Mutational analysis of a minibinder against a ferredoxin family protein

The target was a ferredoxin family protein.

Target sequence: MSEEKLYAGIPRREIPWYPRINYELCIGCGQCYNFCPHGVYEWDEEKDRPVVVNPYECVIGCVACGKICDQDAISFPKKEEINDLIKRLREKYAHEKGGSGPGG

Starting minibinder sequence: SSEDKEYVKKIAKELMEKYRDKYKKYLKKMPPEQRIDKFADAVLEMVYGNLFEMGLPPLLEEYREEVEKMIKKGLEKILEEIQ

The predicted pose of the binder on its target:
Amino acid sequence: MSEEKLYAGIPRREIPWYPRINYELCIGCGQCYNFCPHGVYEWDEEKDRPVVVNPYECVIGCVACGKICDQDAISFPKKEEINDLIKRLREKYAHEKGGSGPGG
Amino acid sequence: SSEDKEYVKKIAKELMEKYRDKYKKYLKKMPPEQRIDKFADAVLEMVYGNLFEMGLPPLLEEYREEVEKMIKKGLEKILEEIQ
Repeated sequence: MSEEKLYAGIPRREIPWYPRINYELCIGCGQCYNFCPHGVYEWDEEKDRPVVVNPYECVIGCVACGKICDQDAISFPKKEEINDLIKRLREKYAHEKGGSGPGG
Repeated sequence: SSEDKEYVKKIAKELMEKYRDKYKKYLKKMPPEQRIDKFADAVLEMVYGNLFEMGLPPLLEEYREEVEKMIKKGLEKILEEIQ
């Protein structure tokens, strides 16, 4: 198996936190692409618009590009839903990784 | 508490330094009248996301105004370097 990116022992791909672009609203201004330092976006030269190419490089809980976007074209899941999911996944993987250890 | 506030400010300062060159590049492209307020909101949300990922989102919300002032002051310094 190839090596997997982990978040607190959870495979990062099981946590669906990343920007979602509504292309009906996006005007191709490039602000999200230019702002994000995490490599989440690349630029589509043919369509002159951003593309989410590395969704799992997005910092869980970060909505900065949504604030930057003047067209409100970028959305994220609700933080409460993601927090609840993470709690369930931490329980799932705690026994496989050894968790906080016996007696804890 | 004042210990929690200083910790949140420390993390925000570290993130500002870590991504300083990216922020400078972005600020060069923004209209001057929008550079501080809009960009500070975005940086604050990035700090909030990092604190959320560390398990600390209530701390940022409690100290939001002071952290925002610190971020804006740092961005003004970056703008002076661009000039």

All structures and outcomes described here were computed, and none was measured in an experiment.

The first step mutated the binder's glutamate 53 to tyrosine. Relative to the starting design, predicted affinity was lowered. Glu53, in the second helix, had lain against Tyr7, Val59 and Ile60 of the target, with hydrogen bonds to Tyr7 and the Ile60 backbone. The variant could not be placed reliably on the target, so the cause was uncertain, although the glutamate's bond to Ile60 may have helped to settle this early design. The starting sequence remained the working design.

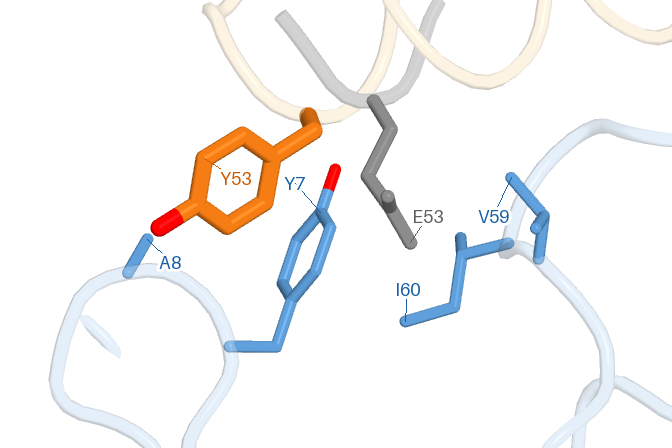
Glutamate 53 to tyrosine near target Tyr7, Val59 and Ile60, with the old side chain in gray, the new one in orange and target residues in blue. Here and below, any dashes link polar atoms that lie close in one sampled model; the text goes by what most predictions agree on, which may be fewer bonds.

The second step changed glutamate 45 to leucine, glycine 49 to threonine and glutamate 53 to aspartate, all in the binder's second helix. This variant's predicted binding fell far short of the working design's. Glu45 had rested on the target's Val63, Ala64 and Lys67, while Gly49 had only grazed the target loop from Val59 to Cys62. No dependable bound structure emerged. Lost charge at 45, added bulk at 49 or shorter reach at 53 could each have contributed, and none was kept.

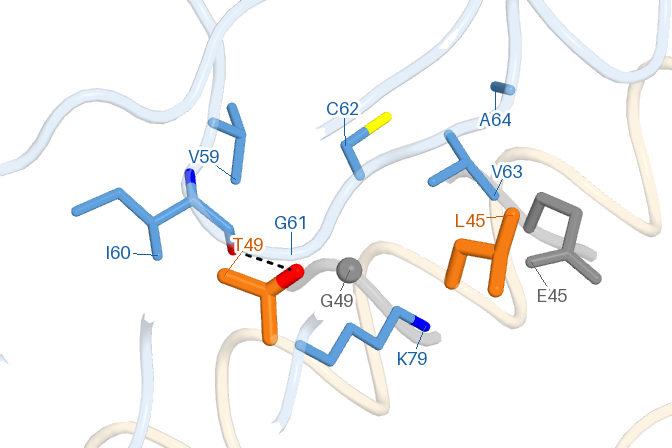
Glutamate 45 to leucine and glycine 49 to threonine beside target residues Val59 to Ala64 and Lys79.

The third step mutated glycine 49 to leucine. Against the target, this made for a much worse binder in the prediction. The binding arrangement became uncertain, and the mutation was dropped. Because glycine has no side chain, its light contact with the target's Val59 to Cys62 probably reflected a close approach of helix and loop, with no room for leucine. The same crowding could have affected the earlier threonine variant.

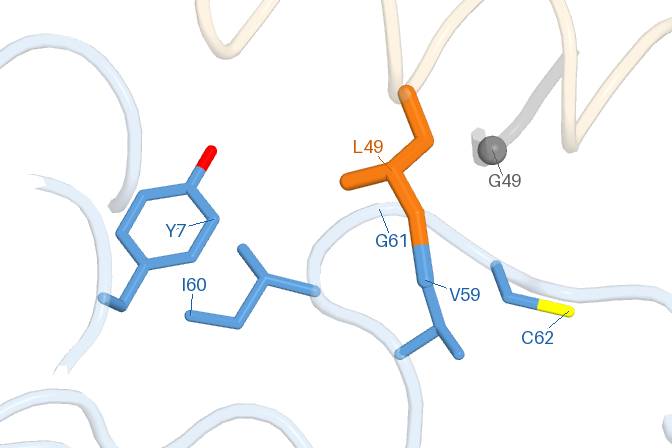
Glycine 49 to leucine facing target Tyr7, Val59, Ile60, Gly61 and Cys62.

The fourth step combined lysine 29 to arginine with alanine 42 to glutamine. The variant's predicted affinity decreased sharply. Lys29, in the binder's first helix, had only brushed target Asn34, whereas Ala42, in the second, had nestled against target Phe35, Ala64 and Ile68. No convincing complex was obtained. A long polar side chain at that hydrophobic site was the likelier cause, but this step did not separate the mutations, and both were discarded.

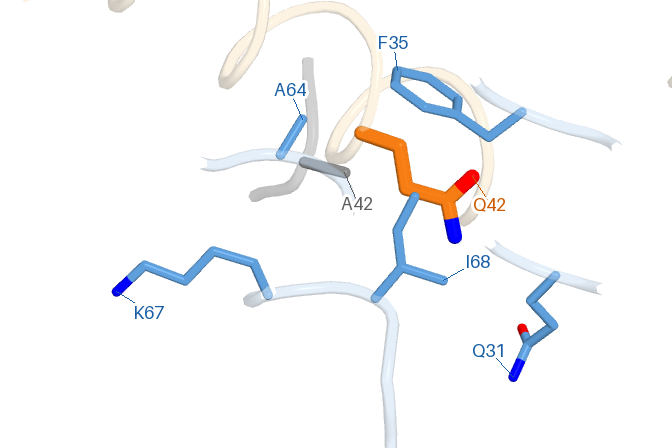
Alanine 42 to glutamine among target Phe35, Ala64, Lys67 and Ile68.

The fifth step changed phenylalanine 39 to methionine, in the second helix. Relative to the working design, predicted affinity was raised. Both side chains lay against target Phe35. Elsewhere, binder Met30 came into contact with target Gln31, and binder Glu53 stopped packing against target Ile60. Flexible methionine may have fitted around the target's ring more easily than a second rigid ring did. The variant became the working design.

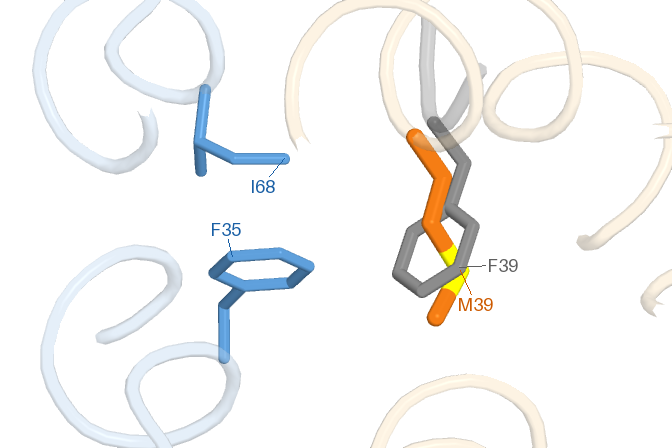
Phenylalanine 39 to methionine next to target Phe35 and Ile68.

The sixth step mutated lysine 38 to phenylalanine, also in the second helix. The variant underperformed the working design in predicted binding. Lys38 had formed a salt bridge with target Asp70, and the phenylalanine instead leaned on target Ile68. The hydrophobic contact apparently did not repay the loss of the charge pair, and lysine was retained.

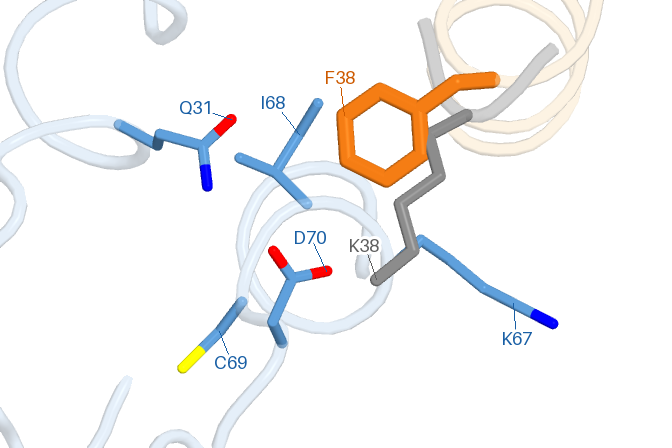
Lysine 38 to phenylalanine near target Gln31, Ile68 and Asp70.

The seventh step introduced tyrosine 19 to phenylalanine and lysine 22 to alanine in the first helix, with phenylalanine 52 to methionine in the second. Together they made for a worse predicted binder. Phe19 touched target Pro37 and His38 but lacked the hydroxyl for tyrosine's hydrogen bond to His38. Ala22 contacted target Phe35, where the lysine had reached Pro37. Phe52 had spanned target Ile60, Gly61, Lys79 and Asn83, of which methionine kept only Ile60. Binder Tyr26 also lost its hydrogen bond to target Gln31 and its contact with Phe35, and binder Lys29 lost its bond to target Asn34. With losses so widespread, no single mutation could be blamed, and none was adopted.

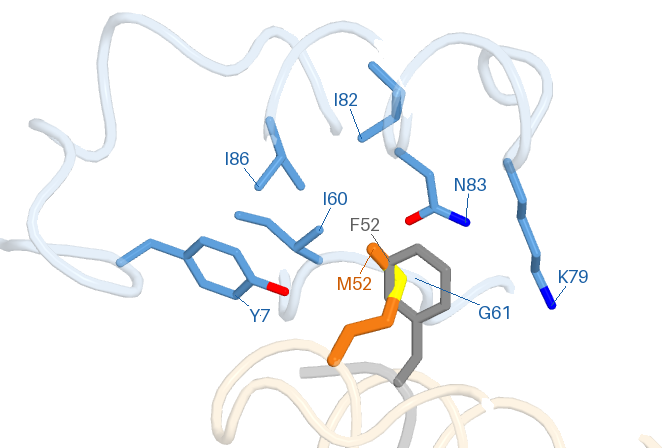
Phenylalanine 52 to methionine near target Ile60, Gly61, Lys79 and Asn83.

The eighth step changed alanine 42 to glutamine on its own. Predicted affinity decreased greatly. As in the fourth step, the contacts of Ala42 with target Phe35, Ala64 and Ile68 gave way to an unresolved complex, so the Lys29 mutation was not needed for such a loss. Glutamine was probably too long for the site, with an amide poorly suited to burial among hydrocarbon side chains. Alanine stayed.

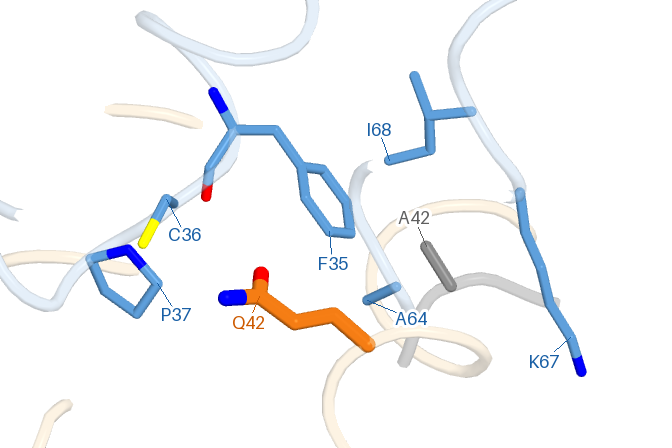
Alanine 42 to glutamine with target Phe35, Pro37, Ala64 and Ile68.

The ninth step mutated tyrosine 23 to isoleucine, glutamate 45 to tryptophan and glutamate 53 to leucine. Relative to the working design, predicted affinity was greatly lowered. Tyr23, in the first helix, had contacted target Phe35, Glu45 had lain along target Val63, Ala64 and Lys67, and Glu53 had engaged target Tyr7. The new contacts could not be determined. Removing a ring beside Phe35 or an acid beside Lys67 might have been costly, but the effects were inseparable, and the variant was set aside.

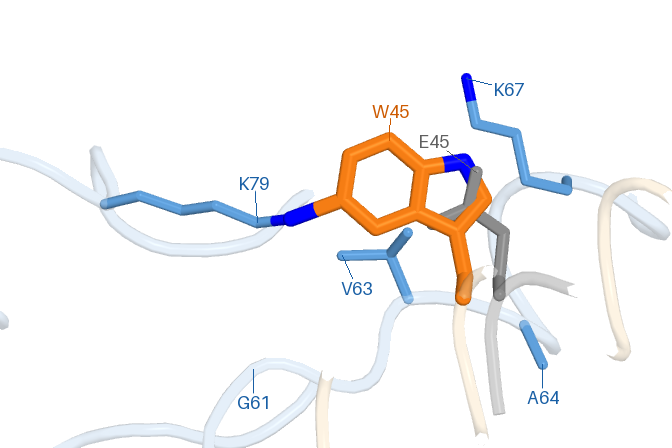
Glutamate 45 to tryptophan near target Val63, Ala64, Lys67 and Lys79.

The tenth step paired leucine 15 to isoleucine with lysine 22 to arginine, both in the first helix. This variant outperformed the working design in predicted binding. Neither residue at 15 made lasting contact with the target. Arg22 kept the lysine's contact with target Pro37 and added hydrogen bonds to the backbone of target Tyr33, Asn34 and Cys36, while binder Lys29 no longer packed against Asn34. Arginine's guanidinium group can donate to several backbone carbonyls at once, a plausible source of the gain, although an indirect effect of Ile15 was not excluded. Both mutations were carried forward.

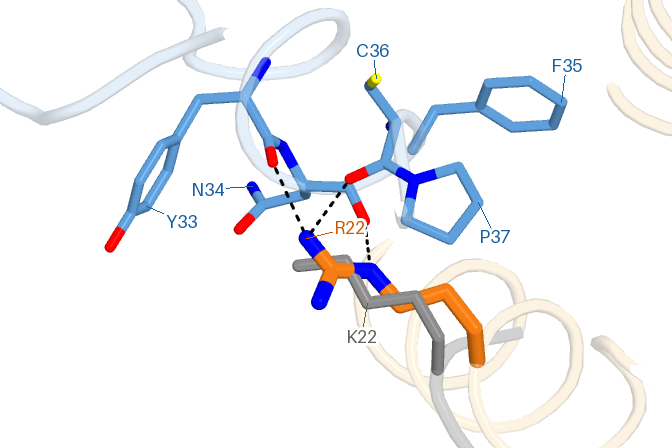
Lysine 22 to arginine beside target residues Tyr33 to Pro37.

The eleventh step returned arginine 22 to lysine and changed tyrosine 26 to phenylalanine, in the same helix. The pair made for a weaker binder in the prediction. Lys22 bonded to the backbone of target Asn34 and Cys36, but not Tyr33, and touched Phe35 and Pro37. Phe26 preserved the tyrosine's packing against target Gln31, Asn34, Phe35 and Ile68 but could not hydrogen bond to Gln31. Binder Lys38 gained a bond to the target's Ile68 backbone. The result was consistent with a preference for arginine at 22 without establishing it, and the working design was unchanged.

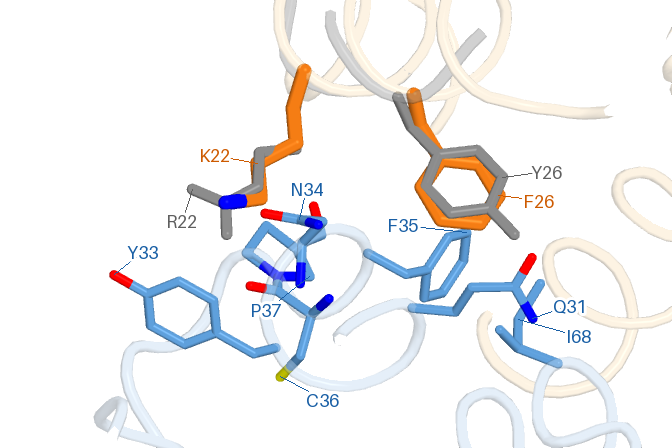
Arginine 22 to lysine and tyrosine 26 to phenylalanine near target Gln31, Tyr33 to Pro37 and Ile68.

The twelfth step mutated tyrosine 26 to valine. Predicted affinity increased. The smaller residue still touched target Asn34 and Phe35 but gave up Ile68 and Gln31, including the hydrogen bond. Binder Arg22, Met30 and Lys38 gained packing against target Cys36, Ile68 and Asp70, respectively. Binder Tyr19 lost contact with target His38, and the hydrogen bonds from binder Arg22 to target Tyr33 and binder Lys29 to target Asn34 disappeared. Removing the ring may have let neighboring residues settle more favorably, though the contacts alone did not account for the gain. The bonds to Gln31 and Tyr33, also lost in the previous step, were evidently dispensable here. Val26 was kept.

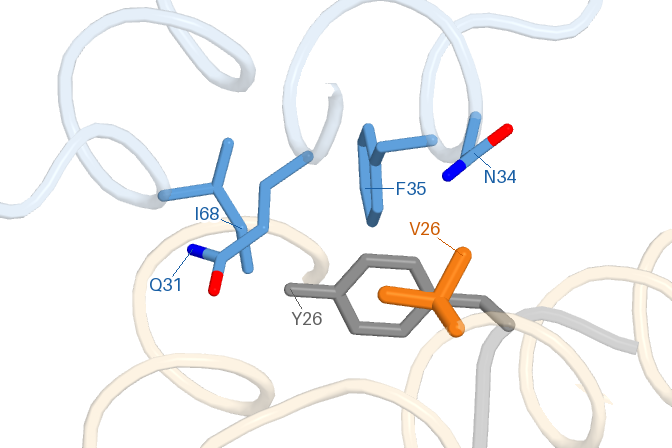
Tyrosine 26 to valine near target Gln31, Asn34, Phe35 and Ile68.

The thirteenth step changed the binder's tyrosine 7 to leucine, alanine 42 to threonine and tyrosine 48 to alanine. Relative to the working design, predicted affinity was raised. Position 7, in the first helix, had no persistent target contact before or after. Thr42 occupied the same site as alanine, against target Phe35, Ala64 and Ile68, suggesting room for a short branched residue where glutamine had fared badly. Ala48, in the second helix, gave up the tyrosine's contact with target Lys79, which binder Phe52 now touched, and binder Glu45 lost a salt bridge to that lysine. Binder Lys38 shifted its packing from target Asp70 to Ile68 and bonded to the Ile68 backbone, while binder Met30 left Ile68. No mutation could be credited individually, and all three entered the working design.

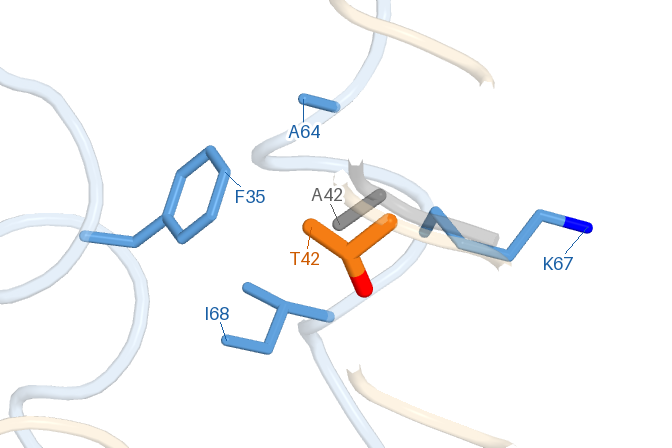
Alanine 42 to threonine among target Phe35, Ala64, Lys67 and Ile68.

The fourteenth step combined tyrosine 19 to leucine, aspartate 41 to glutamate and methionine 46 to isoleucine. The variant's predicted binding trailed the working design's by a wide margin. Tyr19 had rested on target Pro37, while in the second helix Asp41 had contacted target Lys67 and Met46 had covered target Phe35 and Pro37. The variant had no well-defined position on the target. Shorter, branched isoleucine may have been unable to follow methionine's path, but the other mutations could also have been responsible. None was retained.

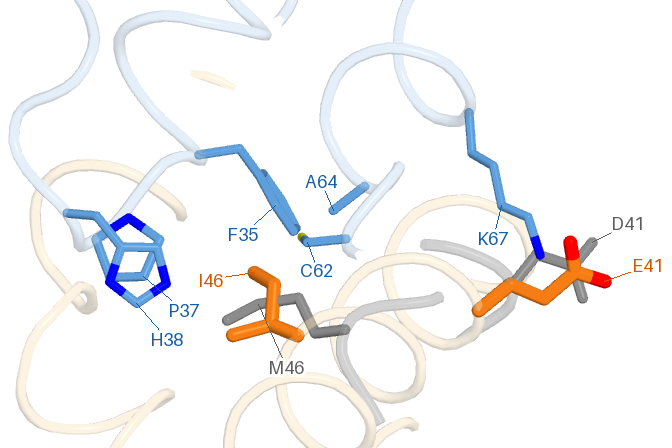
Methionine 46 to isoleucine and aspartate 41 to glutamate near target Phe35, Pro37, Ala64 and Lys67.

The fifteenth step introduced tyrosine 19 to tryptophan, arginine 22 to glutamine and glutamate 53 to tyrosine. These made for an essentially unchanged binder in the prediction. Trp19 extended from target Pro37 to His38. Gln22 still touched Pro37 and bonded to the target backbone, at Asn34 and Phe35 rather than Asn34 and Cys36. Tyr53 kept the backbone hydrogen bond with target Tyr7 and the packing against Tyr7, Val59 and Ile60, but lost the bond to Ile60. Binder Lys29 regained packing and a hydrogen bond with target Asn34, which binder Val26 no longer touched. Tyrosine at 53 was thus tolerated here, unlike in the first step, perhaps because the rest of the interface now compensated. The working design was not replaced.

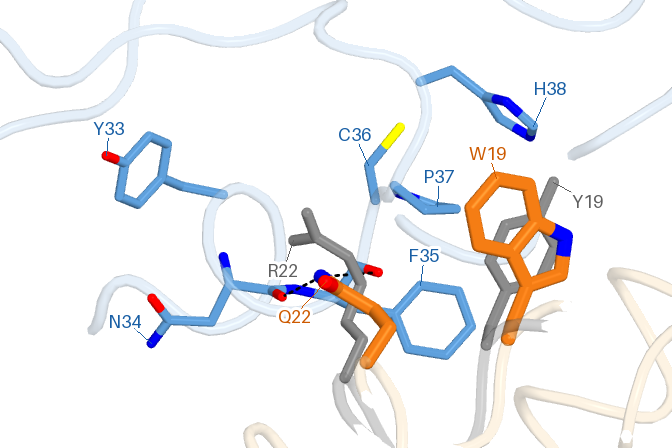
Arginine 22 to glutamine and tyrosine 19 to tryptophan beside target residues Tyr33 to His38.

The sixteenth step mutated glutamate 45 to arginine, phenylalanine 52 to lysine and glutamate 53 to proline. Predicted affinity decreased steeply. No trustworthy complex was produced, but each mutation carried a chemical risk. Arg45 put a positive charge where glutamate had met target Lys67, and Lys52 put another where a ring had covered target Ile60, Gly61, Lys79 and Asn83. Proline could have distorted the helix where Glu53 had bonded to target Tyr7 and Ile60. The variant was rejected.

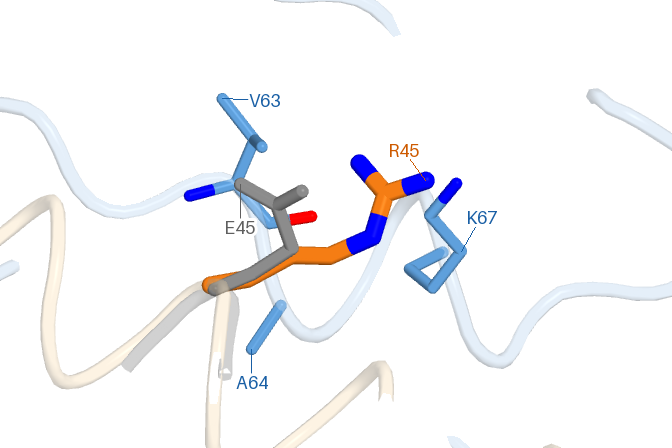
Glutamate 45 to arginine near target Val63, Ala64 and Lys67, with the variant superimposed on the earlier design's pose.

The best design overall came from the thirteenth step. It carried Leu7, Ile15, Arg22, Val26, Met39, Thr42 and Ala48, was predicted to bind far better than the starting design, and had a confidently modelled interface.

Final sequence: SSEDKELVKKIAKEIMEKYRDRYKKVLKKMPPEQRIDKMADTVLEMVAGNLFEMGLPPLLEEYREEVEKMIKKGLEKILEEIQ

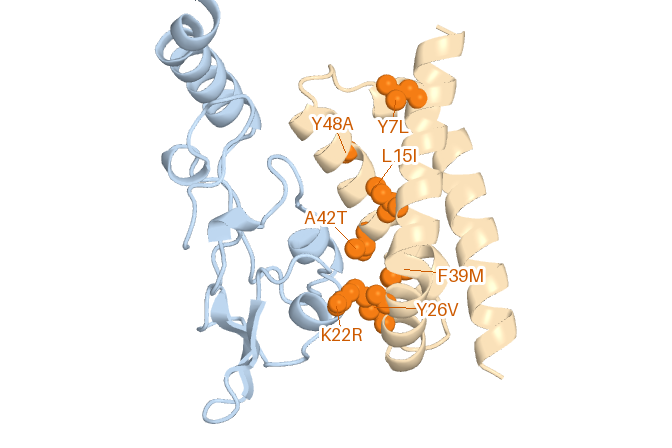
The final complex, with the target in pale blue, the binder in pale orange and side chains that differ from the start as orange spheres.

Overall, the predictions favored a binder that enclosed target Phe35 with largely hydrophobic side chains, here Tyr23, Val26, Met39, Thr42, Val43 and Met46. Single mutations supported valine over tyrosine at 26 and methionine over phenylalanine at 39. Position 42, which also faced target Ala64 and Ile68, suited a small residue such as alanine or threonine. Beside this core, the better designs had an aromatic residue at 19 against target Pro37 and a long hydrogen bond donor at 22, notably arginine, reaching the target backbone around Asn34 to Cys36.

Along the second helix, the predictions favored lysine at 38, paired with target Asp70, and glycine at 49 against the target's Val59 to Cys62 loop. The best design also kept Asp41 and Glu45 beside target Lys67, Phe52 across target Ile60, Gly61, Lys79 and Asn83, and Glu53 at target Tyr7 and Ile60, where tolerance for tyrosine depended on the rest of the sequence. The clearest choices to avoid were glutamine at 42, leucine at 49 and phenylalanine at 38. Every variant that replaced Glu45, Met46 or Phe52 also had weaker predicted binding, although those positions were only changed alongside others.